A lysine projected from a strand of the target, a SpoVG family protein from Ruminococcus, and the starting antibody met it with a salt bridge, a backbone hydrogen bond and side-chain packing. Beside that strand lay a glutamate-rich helix, which completed the site.

The target had this sequence: MAQNTNYKGTKNNNQKKKLPYIKVRIDKLVDIDNCNTKAFASVTVGGAVAIHGIRVMNSRKGLFVAMPASNYVDENGETKFSEIAHPISKESRDMLNSKVMEVYHQALDEQQSEKETEDMSEDESESFTQSM

The starting antibody Fv had these chains: VH: EVQLVQSGAEVKKPGSSVKVSCKASGGSISNHAVSWVRQAPGQGLEWMGVILSIKGIINYAQKFQGRVTITADESTSTAYMELSSLRSEDTAVYYCARELDEGDFPTAILYWGQGTLVTVSS VL: NFMLTQPHSVSESPGKTVTISCTRSSGKIYLLEVQWYQQRPGSAPTTVIYDDNNRPSGVPDRFSGSIDSSSNSASLTISGLKTEDEADYYCQSSGLVRKSLVFGGGTKLTVL

Predicted complex (target, then binder):
């Protein structure tokens, strides 16, 4: 089959679809009780494309990553959602989700560390105020 | 290629303010983050703040919060940093620095201004 | 907030290889890109490494960067040292939540 010569990747078997590297930034941590959105995030894909509007969401099954989506109303009047940007394979979706969650949890740790430092500074400030 | 040209050296008295300009030639500044970084004599680089005007992002280092104001004017492709209530320890070279890529995602600084010496003396 | 800690100075002979470390005090260093700047006396800084291990145009390939997750550090490696490499070197990274930059304290490289 001449058409399958491009798919004889046996000579390039280490050239299976290589996932682009992903960098993640948390745009905002949402600190609101009873809000299912926990964070807004952005990613870059392969150093070339930025995707905004990614969210870390809470559900009954735990936290998950929601890709940016648009909505439309179907013929039954029900609102439906369509992802504007999304991974196209299980491997790429798992990788993106894992990276976003890793960065989210570290951002939470950084926020907690900042609060503990501010509390210590306030205690020291109160001590200085009383000292004389 | 983008070049960042800063205003000339200034000598200021304590308690006054200084406003340093940073003009970009060969490129835009509103779509890119512009940071201000200072360096006191014999000391290291100290980040002061950043502006990404197209996104409405302005963020200052805590040390300078309340004394620094960073602005940009797209029509002249110029960023500004104003530091008020000057003290002798504010004597430093002040640099503007622009990121390579567009947007609010962290990217590398590739363009540095030549620096502006601000001397605060009584 | 976090700090980036660099050695105050390093020295090595021409032709040899030097490595300058940059250790992040909190948070994982690999989650955001690390940049390296060179500053010769009396000059503005210039970028020699961006995004952990990339070189801007005009920077020789003897400059390289790396990340070591186990020590939570980045490294700038300069091989084939030349006397013109004598300068101060700064690492830089970013915060995860807000657009902010943190510089290391700087390392004076002496080429003996």

All structures here were computed, and every verdict on binding was a prediction from a modelled interface, with nothing measured. H: and L: mark the binder's heavy and light chains, and target residues have no prefix. Numbering runs sequentially along each chain.

At the outset, that lysine, K23, paired with L:D52, while CDR-H3 lay over the strands near R25. CDR-L1 and CDR-L3 covered the helix from E102 to E110. Each mutant was compared with the baseline, meaning the best design up to that point.

The first mutant carried L:E33->I in CDR-L1, and predicted affinity held steady. Isoleucine rested against K23 as glutamate had, suggesting that the negative charge added little in this pose. The starting design remained the baseline.

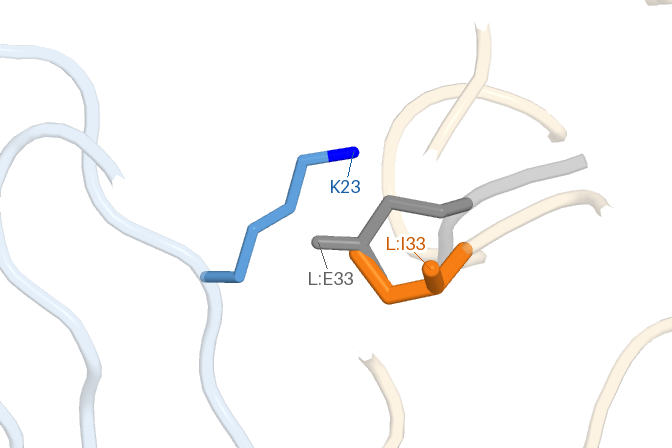
L:E33->I is shown beside K23, with the old side chain gray, the new one orange and the target's residue blue. Dashes in these pictures mark polar contacts in a single prediction; some don't hold up in repeat predictions, and the text doesn't count them.

With L:K28->S, also in CDR-L1, computed binding went down. The lysine had made a backbone hydrogen bond to Q106 on the helix, whereas the mutant could not be placed reliably. Serine has the same backbone atoms, so that bond alone did not explain the loss. Lysine stayed.

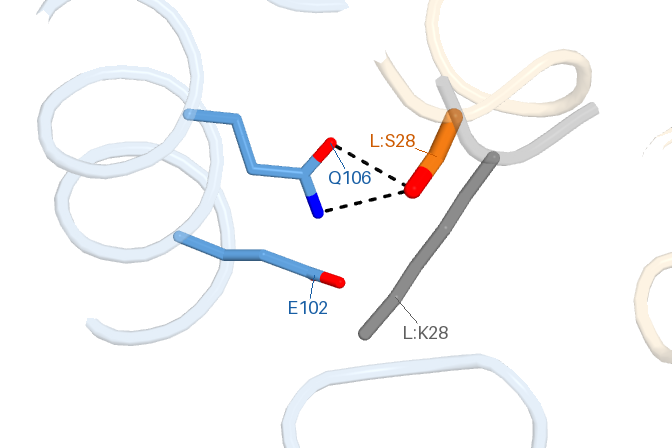
L:K28->S is shown with target residues E102 and Q106.

The combination L:G27->K/L:Y30->D/L:L96->G was less likely to bind, by the model. In CDR-L1, L:G27 had only grazed Q106, but L:Y30 had hydrogen-bonded to K23 and E102. In CDR-L3, L:L96 had paired backbones with I26 and leaned on Q106, A107 and E110. No dependable pose emerged afterward. Aspartate may have repelled E102, and glycine offered no side chain for packing, but the effects could not be separated. None of the swaps was kept.

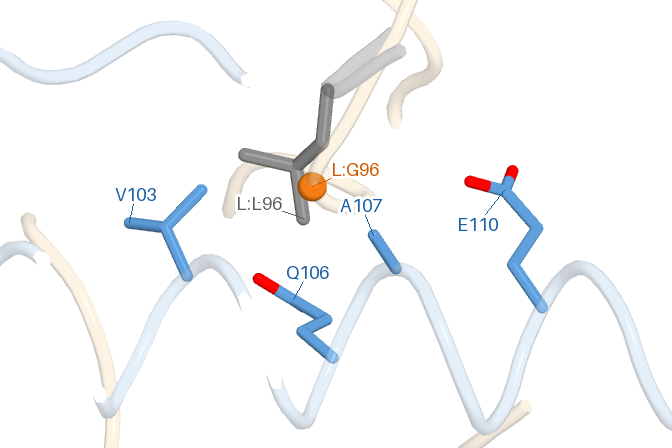
L:L96->G appears with V103, Q106, A107 and E110.

In CDR-H3, H:F105->I left computed binding about level. Phenylalanine had covered V24, R25, S42, V43 and T44, while isoleucine settled against S42, T44 and H52. A smaller hydrophobic group apparently served as well as the ring, and the baseline stood.

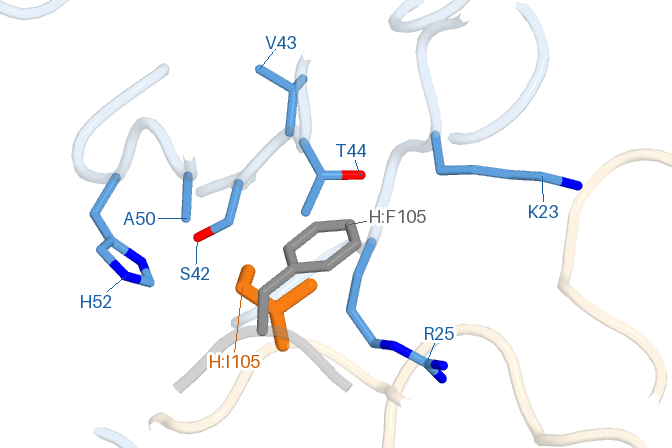
H:F105->I is drawn among target residues including R25, S42, T44 and H52.

Next door, H:P106->D was predicted to make no real difference to binding. Proline had rested on R25, and aspartate only skimmed K23 and R25, forming no salt bridge despite its complementary charge. The pose moved and L:E33 gained a hydrogen bond to Y21, perhaps offsetting the lost packing. Proline was retained.

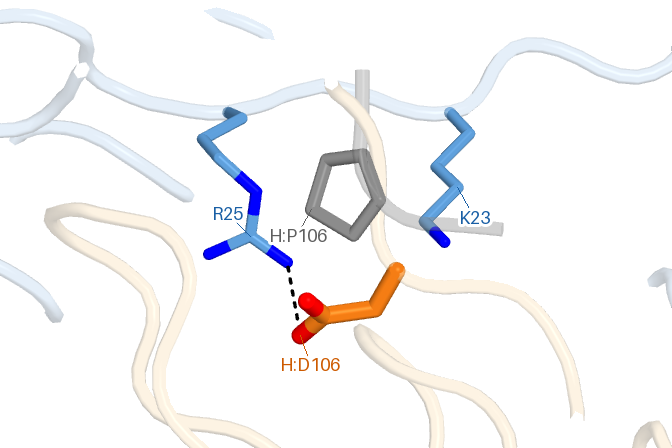
H:P106->D is shown with K23 and R25.

After H:F105->L, predicted affinity was essentially unchanged. Leucine gave up the ring's broad contact with the target and merely brushed R25. Elsewhere, L:L96 reached V103, while L:K99 came near the similarly charged R25. The phenylalanine seemed to contribute less than its footprint suggested, and the baseline did not change.

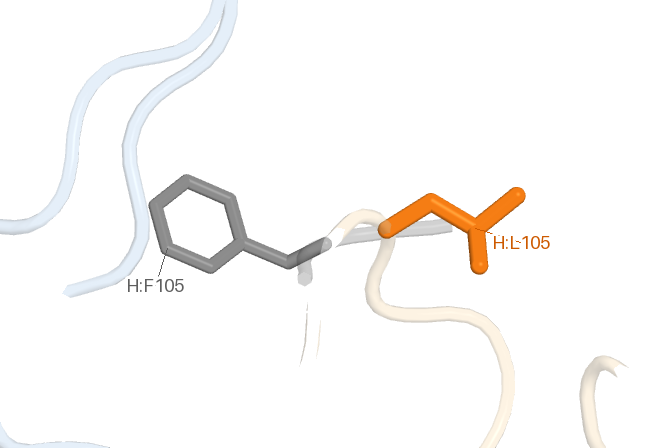
H:F105->L is shown with the old binder laid onto the new pose and no target residue near enough to draw.

Back in CDR-L1, L:K28->T was predicted to diminish binding. As with serine, a pose containing the backbone bond to Q106 gave way to an uncertain one. Lysine's length or its positive charge near an acidic helix may have helped, although no side-chain contact showed this. The swap was dropped.

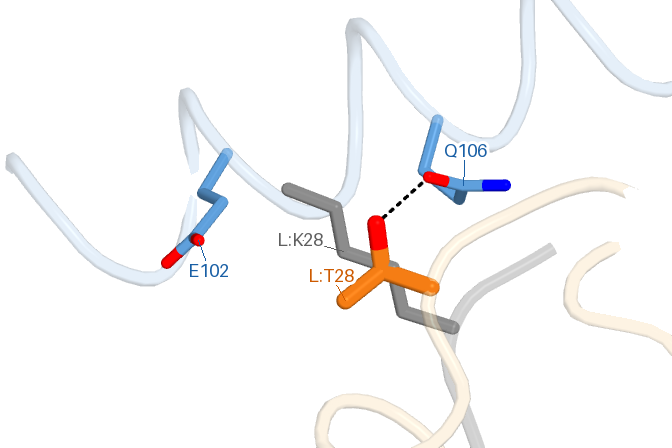
L:K28->T appears alongside E102 and Q106.

With L:G95->Q in CDR-L3, predicted affinity rose. Glycine had made no consistent contact, and glutamine only just reached E110. The pose shifted, however, so that L:Y30 lay against Y7 and L:E33 both packed against and hydrogen-bonded to Y21. Replacing a flexible glycine may have helped by reseating the loop more than by direct contact. This mutant became the baseline.

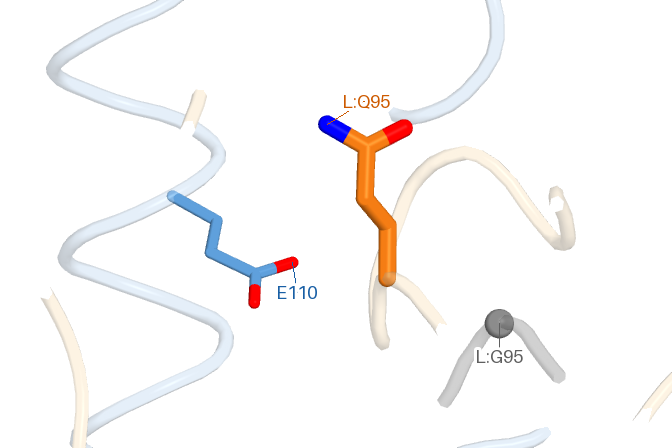
L:G95->Q is drawn with target residue E110.

Further along that loop came L:R98->N, and computed binding went down. Arginine had lain against E114 on the helix, while asparagine met F128 in an altered pose that also separated L:Y30 from Y7. A long, positive side chain probably suited this acidic stretch better, and arginine stayed.

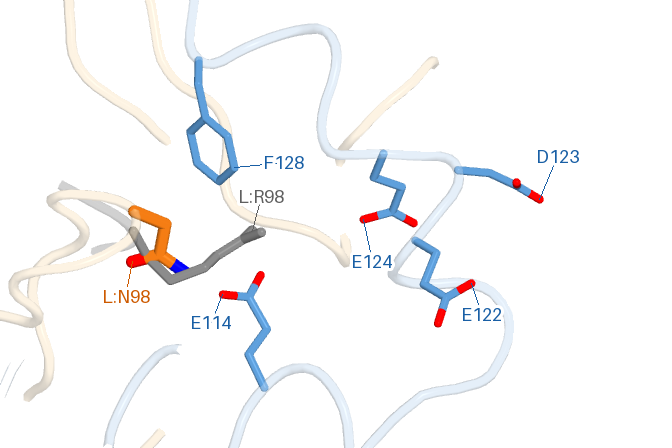
L:R98->N is shown with E114, E122, D123, E124 and F128.

The mutant L:E33->T was, by the model, less likely to bind. In the current baseline, the glutamate hydrogen-bonded to Y21, packed against Y21 and K23, and formed a salt bridge with R25. Threonine hardly reached Y21 or K23, and as the pose moved, L:D51 lost its salt bridge to K23. Isoleucine had been tolerated here earlier, plausibly because glutamate had less to do in the starting pose. Glutamate was kept.

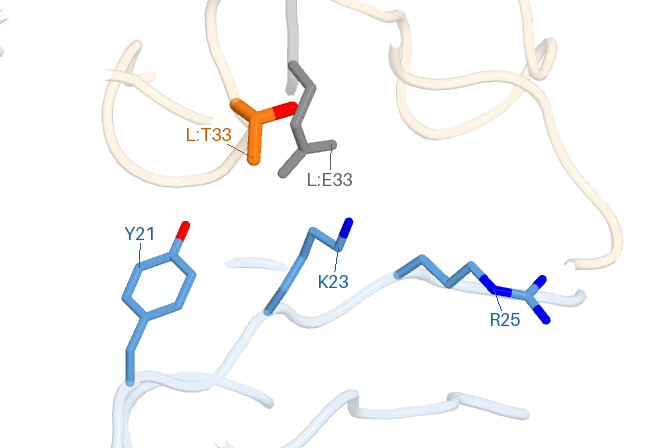
L:E33->T appears with Y21, K23 and R25.

For H:I57->D/H:F105->L/L:K28->N, predicted affinity fell sharply. Beforehand, H:I57 in CDR-H2 had no stable contact, H:F105 rested on R25 and D27, and L:K28 held its backbone bond to Q106. Afterward, the complex had no trustworthy arrangement. The leucine swap had been neutral on an earlier baseline, and other replacements of L:K28 had been costly, making asparagine a suspect, though an unproven one. The set was discarded.

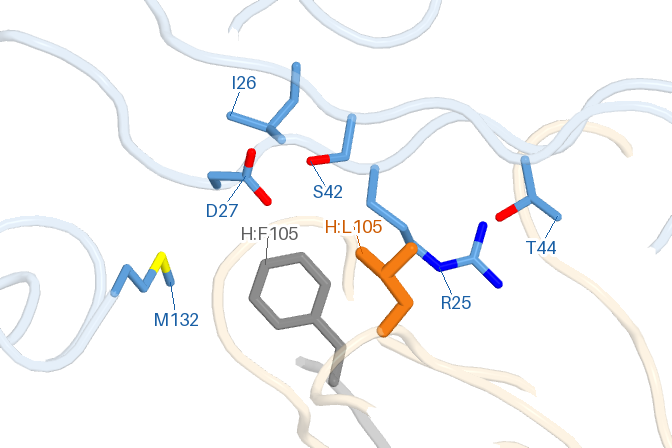
H:F105->L is shown with the mutant laid onto the earlier design's pose, near residues including R25, D27, S42 and T44.

In CDR-L3, L:R98->I was predicted to diminish binding. Arginine's packing against E114 dwindled to a glancing touch. The binder shifted and again lost the contact between L:Y30 and Y7, although H:D104 gained a salt bridge to R25. Neither a polar nor a hydrophobic replacement had matched arginine, consistent with a need for reach and positive charge. The baseline held.

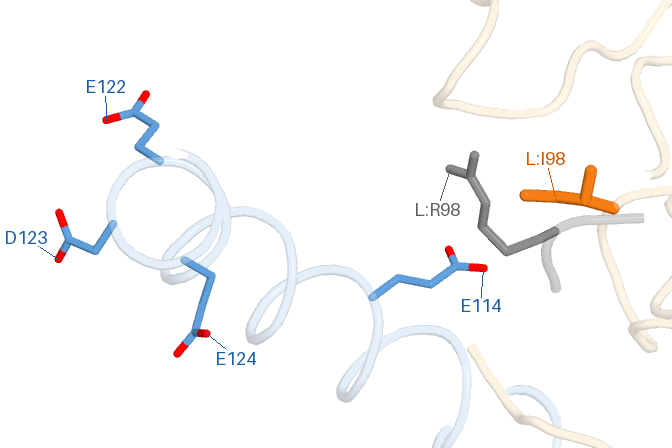
L:R98->I is drawn with E114, E122, D123 and E124.

With L:L96->I in the same loop, computed binding went up by a wide margin. Both side chains packed against V103, Q106, A107 and E110, and both residues made a backbone hydrogen bond to E110, but isoleucine also reached I26. The pose adjusted, and L:K99 gained a hydrogen bond to the I26 backbone, while L:R24 lost its salt bridge to E110 and L:Y30 left Y7. Isoleucine branches closer to the backbone than leucine, which may have fitted the space between strand and helix better. This became the baseline.

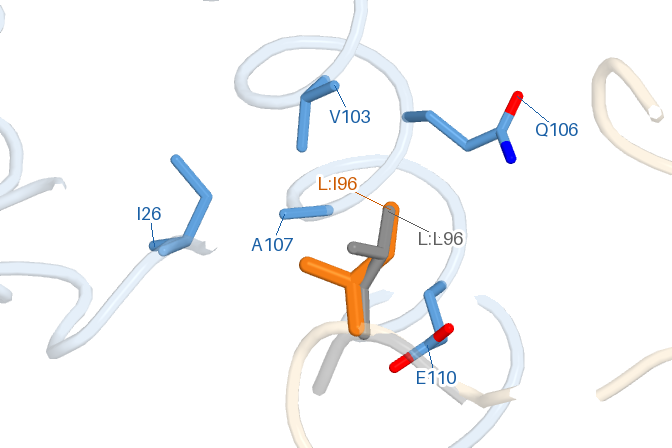
L:L96->I is shown among I26, V103, Q106, A107 and E110.

Together, H:F105->P/H:L110->E/L:D52->N were predicted to boost binding. In CDR-H3, proline only brushed R25, where phenylalanine had packed, and H:110 had no lasting target contact before or after. In CDR-L2, asparagine turned a faint contact with Y21 into a hydrogen bond, though L:K99 lost its bond to I26 in this comparison. An amide can both donate and accept hydrogen bonds, which may have suited the tyrosine, but no swap could be credited alone. All three entered the baseline.

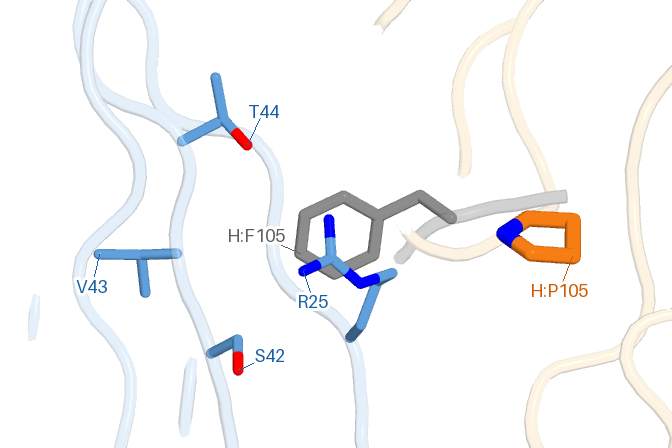
H:F105->P appears with R25, S42, V43 and T44.

With H:D101->Y/H:D104->H/L:G27->H, predicted affinity fell. In CDR-H3, tyrosine traded the H:D101 salt bridge to K23 for packing against K23 and G47. H:D104 had sat near the like-charged D27, and its replacement lay against K23 and R25, hydrogen-bonding to the latter. The light-chain histidine leaned on Q106 and D109, where glycine had scarcely reached Q106. The shifted pose added other contacts with K23 and R25 but broke the bond from L:K28 to Q106. The losses may have outweighed all that new contact, and the swaps were left behind.

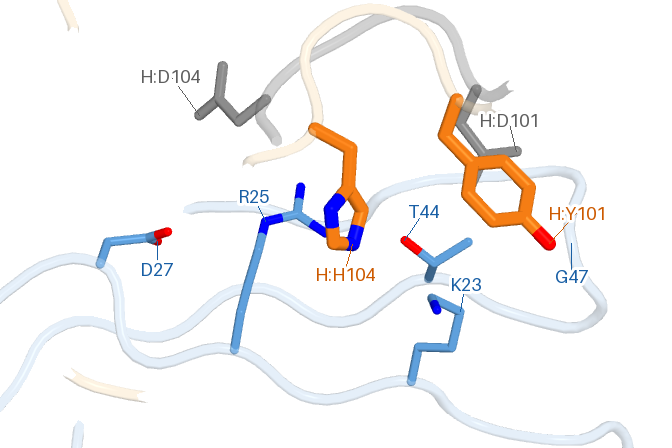
H:D104->H and H:D101->Y are shown with K23, R25, D27, T44 and G47.

The CDR-L2 mutant L:N52->Y was about as likely to bind as the baseline, by the model. Packing against Y21 replaced the hydrogen bond to it. L:E33 switched its salt bridge from the target's K99 to R25, L:Q95 settled against E110, and L:D51 lost its packing with K23. These exchanges apparently balanced, and asparagine stayed.

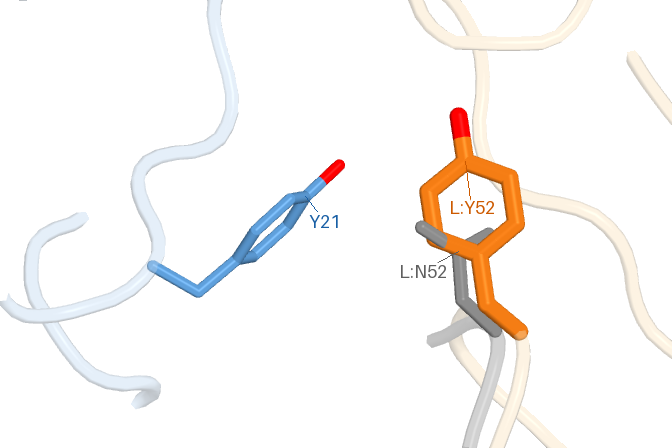
L:N52->Y is drawn beside target residue Y21.

After L:K28->T/L:L31->I/L:I96->W, computed binding went down steeply. Threonine preserved the backbone bond to Q106 this time, and L:I31 touched E102, V103 and Q106 as leucine had. Tryptophan kept contact with I26 and A107 and the backbone bond to E110, adding L29 and a hydrogen bond to the I26 backbone, but it no longer packed against V103, Q106 or E110. The pose moved, and despite new polar contacts elsewhere, L:N52 lost its bond to Y21, and L:V97 and L:R98 lost their packing on the helix. The bulky ring may have displaced the loop, though its effect was not isolated. The baseline stood.

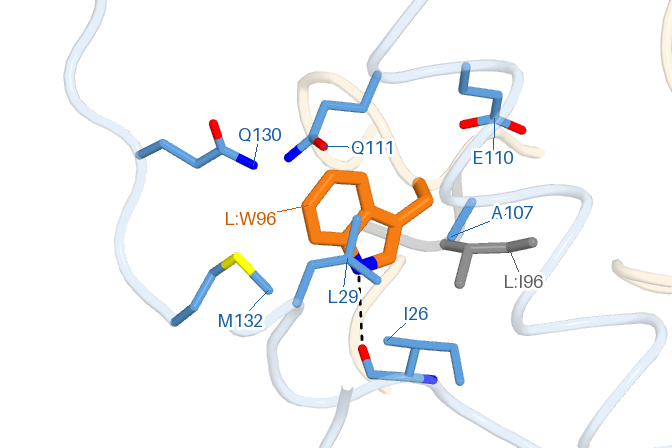
L:I96->W is shown with target residues including I26, L29, A107 and E110.

The best design overall therefore carried H:F105->P/H:L110->E/L:D52->N/L:G95->Q/L:L96->I. Its predicted affinity was far above that of the start, and its interface was modelled with confidence.

Its chains read: VH: EVQLVQSGAEVKKPGSSVKVSCKASGGSISNHAVSWVRQAPGQGLEWMGVILSIKGIINYAQKFQGRVTITADESTSTAYMELSSLRSEDTAVYYCARELDEGDPPTAIEYWGQGTLVTVSS VL: NFMLTQPHSVSESPGKTVTISCTRSSGKIYLLEVQWYQQRPGSAPTTVIYDNNNRPSGVPDRFSGSIDSSSNSASLTISGLKTEDEADYYCQSSQIVRKSLVFGGGTKLTVL

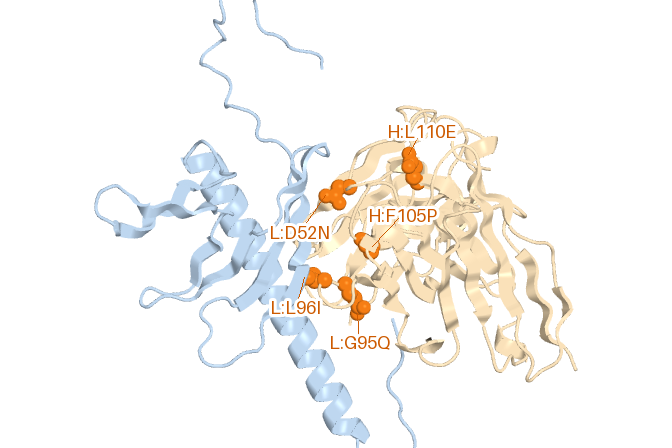
The whole final complex is shown with the target pale blue, the binder pale orange and the side chains that differ from the start as orange spheres.

So what did this target want from a binder? The predictions favored an interface carried mainly by the light chain. Between I26 and the helix, they preferred a compact, branched isoleucine at L:96, with glutamine preceding it. Along the helix, L:Y30, L:L31 and L:V97 supplied aromatic and aliphatic packing, while long, positive side chains fared best at L:28 and L:98. Around K23 and Y21, the favored design was acidic and polar: H:D101 and L:D51 paired with the lysine, and L:E33 and L:N52 hydrogen-bonded to the tyrosine.

The predictions tolerated variety at H:105 and aspartate at H:106. They argued against shortening L:K28 or L:R98, and against threonine at L:33 once the glutamate had engaged Y21. More tentatively, since these swaps came in groups, they disfavored glycine or tryptophan at L:96, an acid at L:30 facing E102, and giving up the H:D101 salt bridge for extra packing.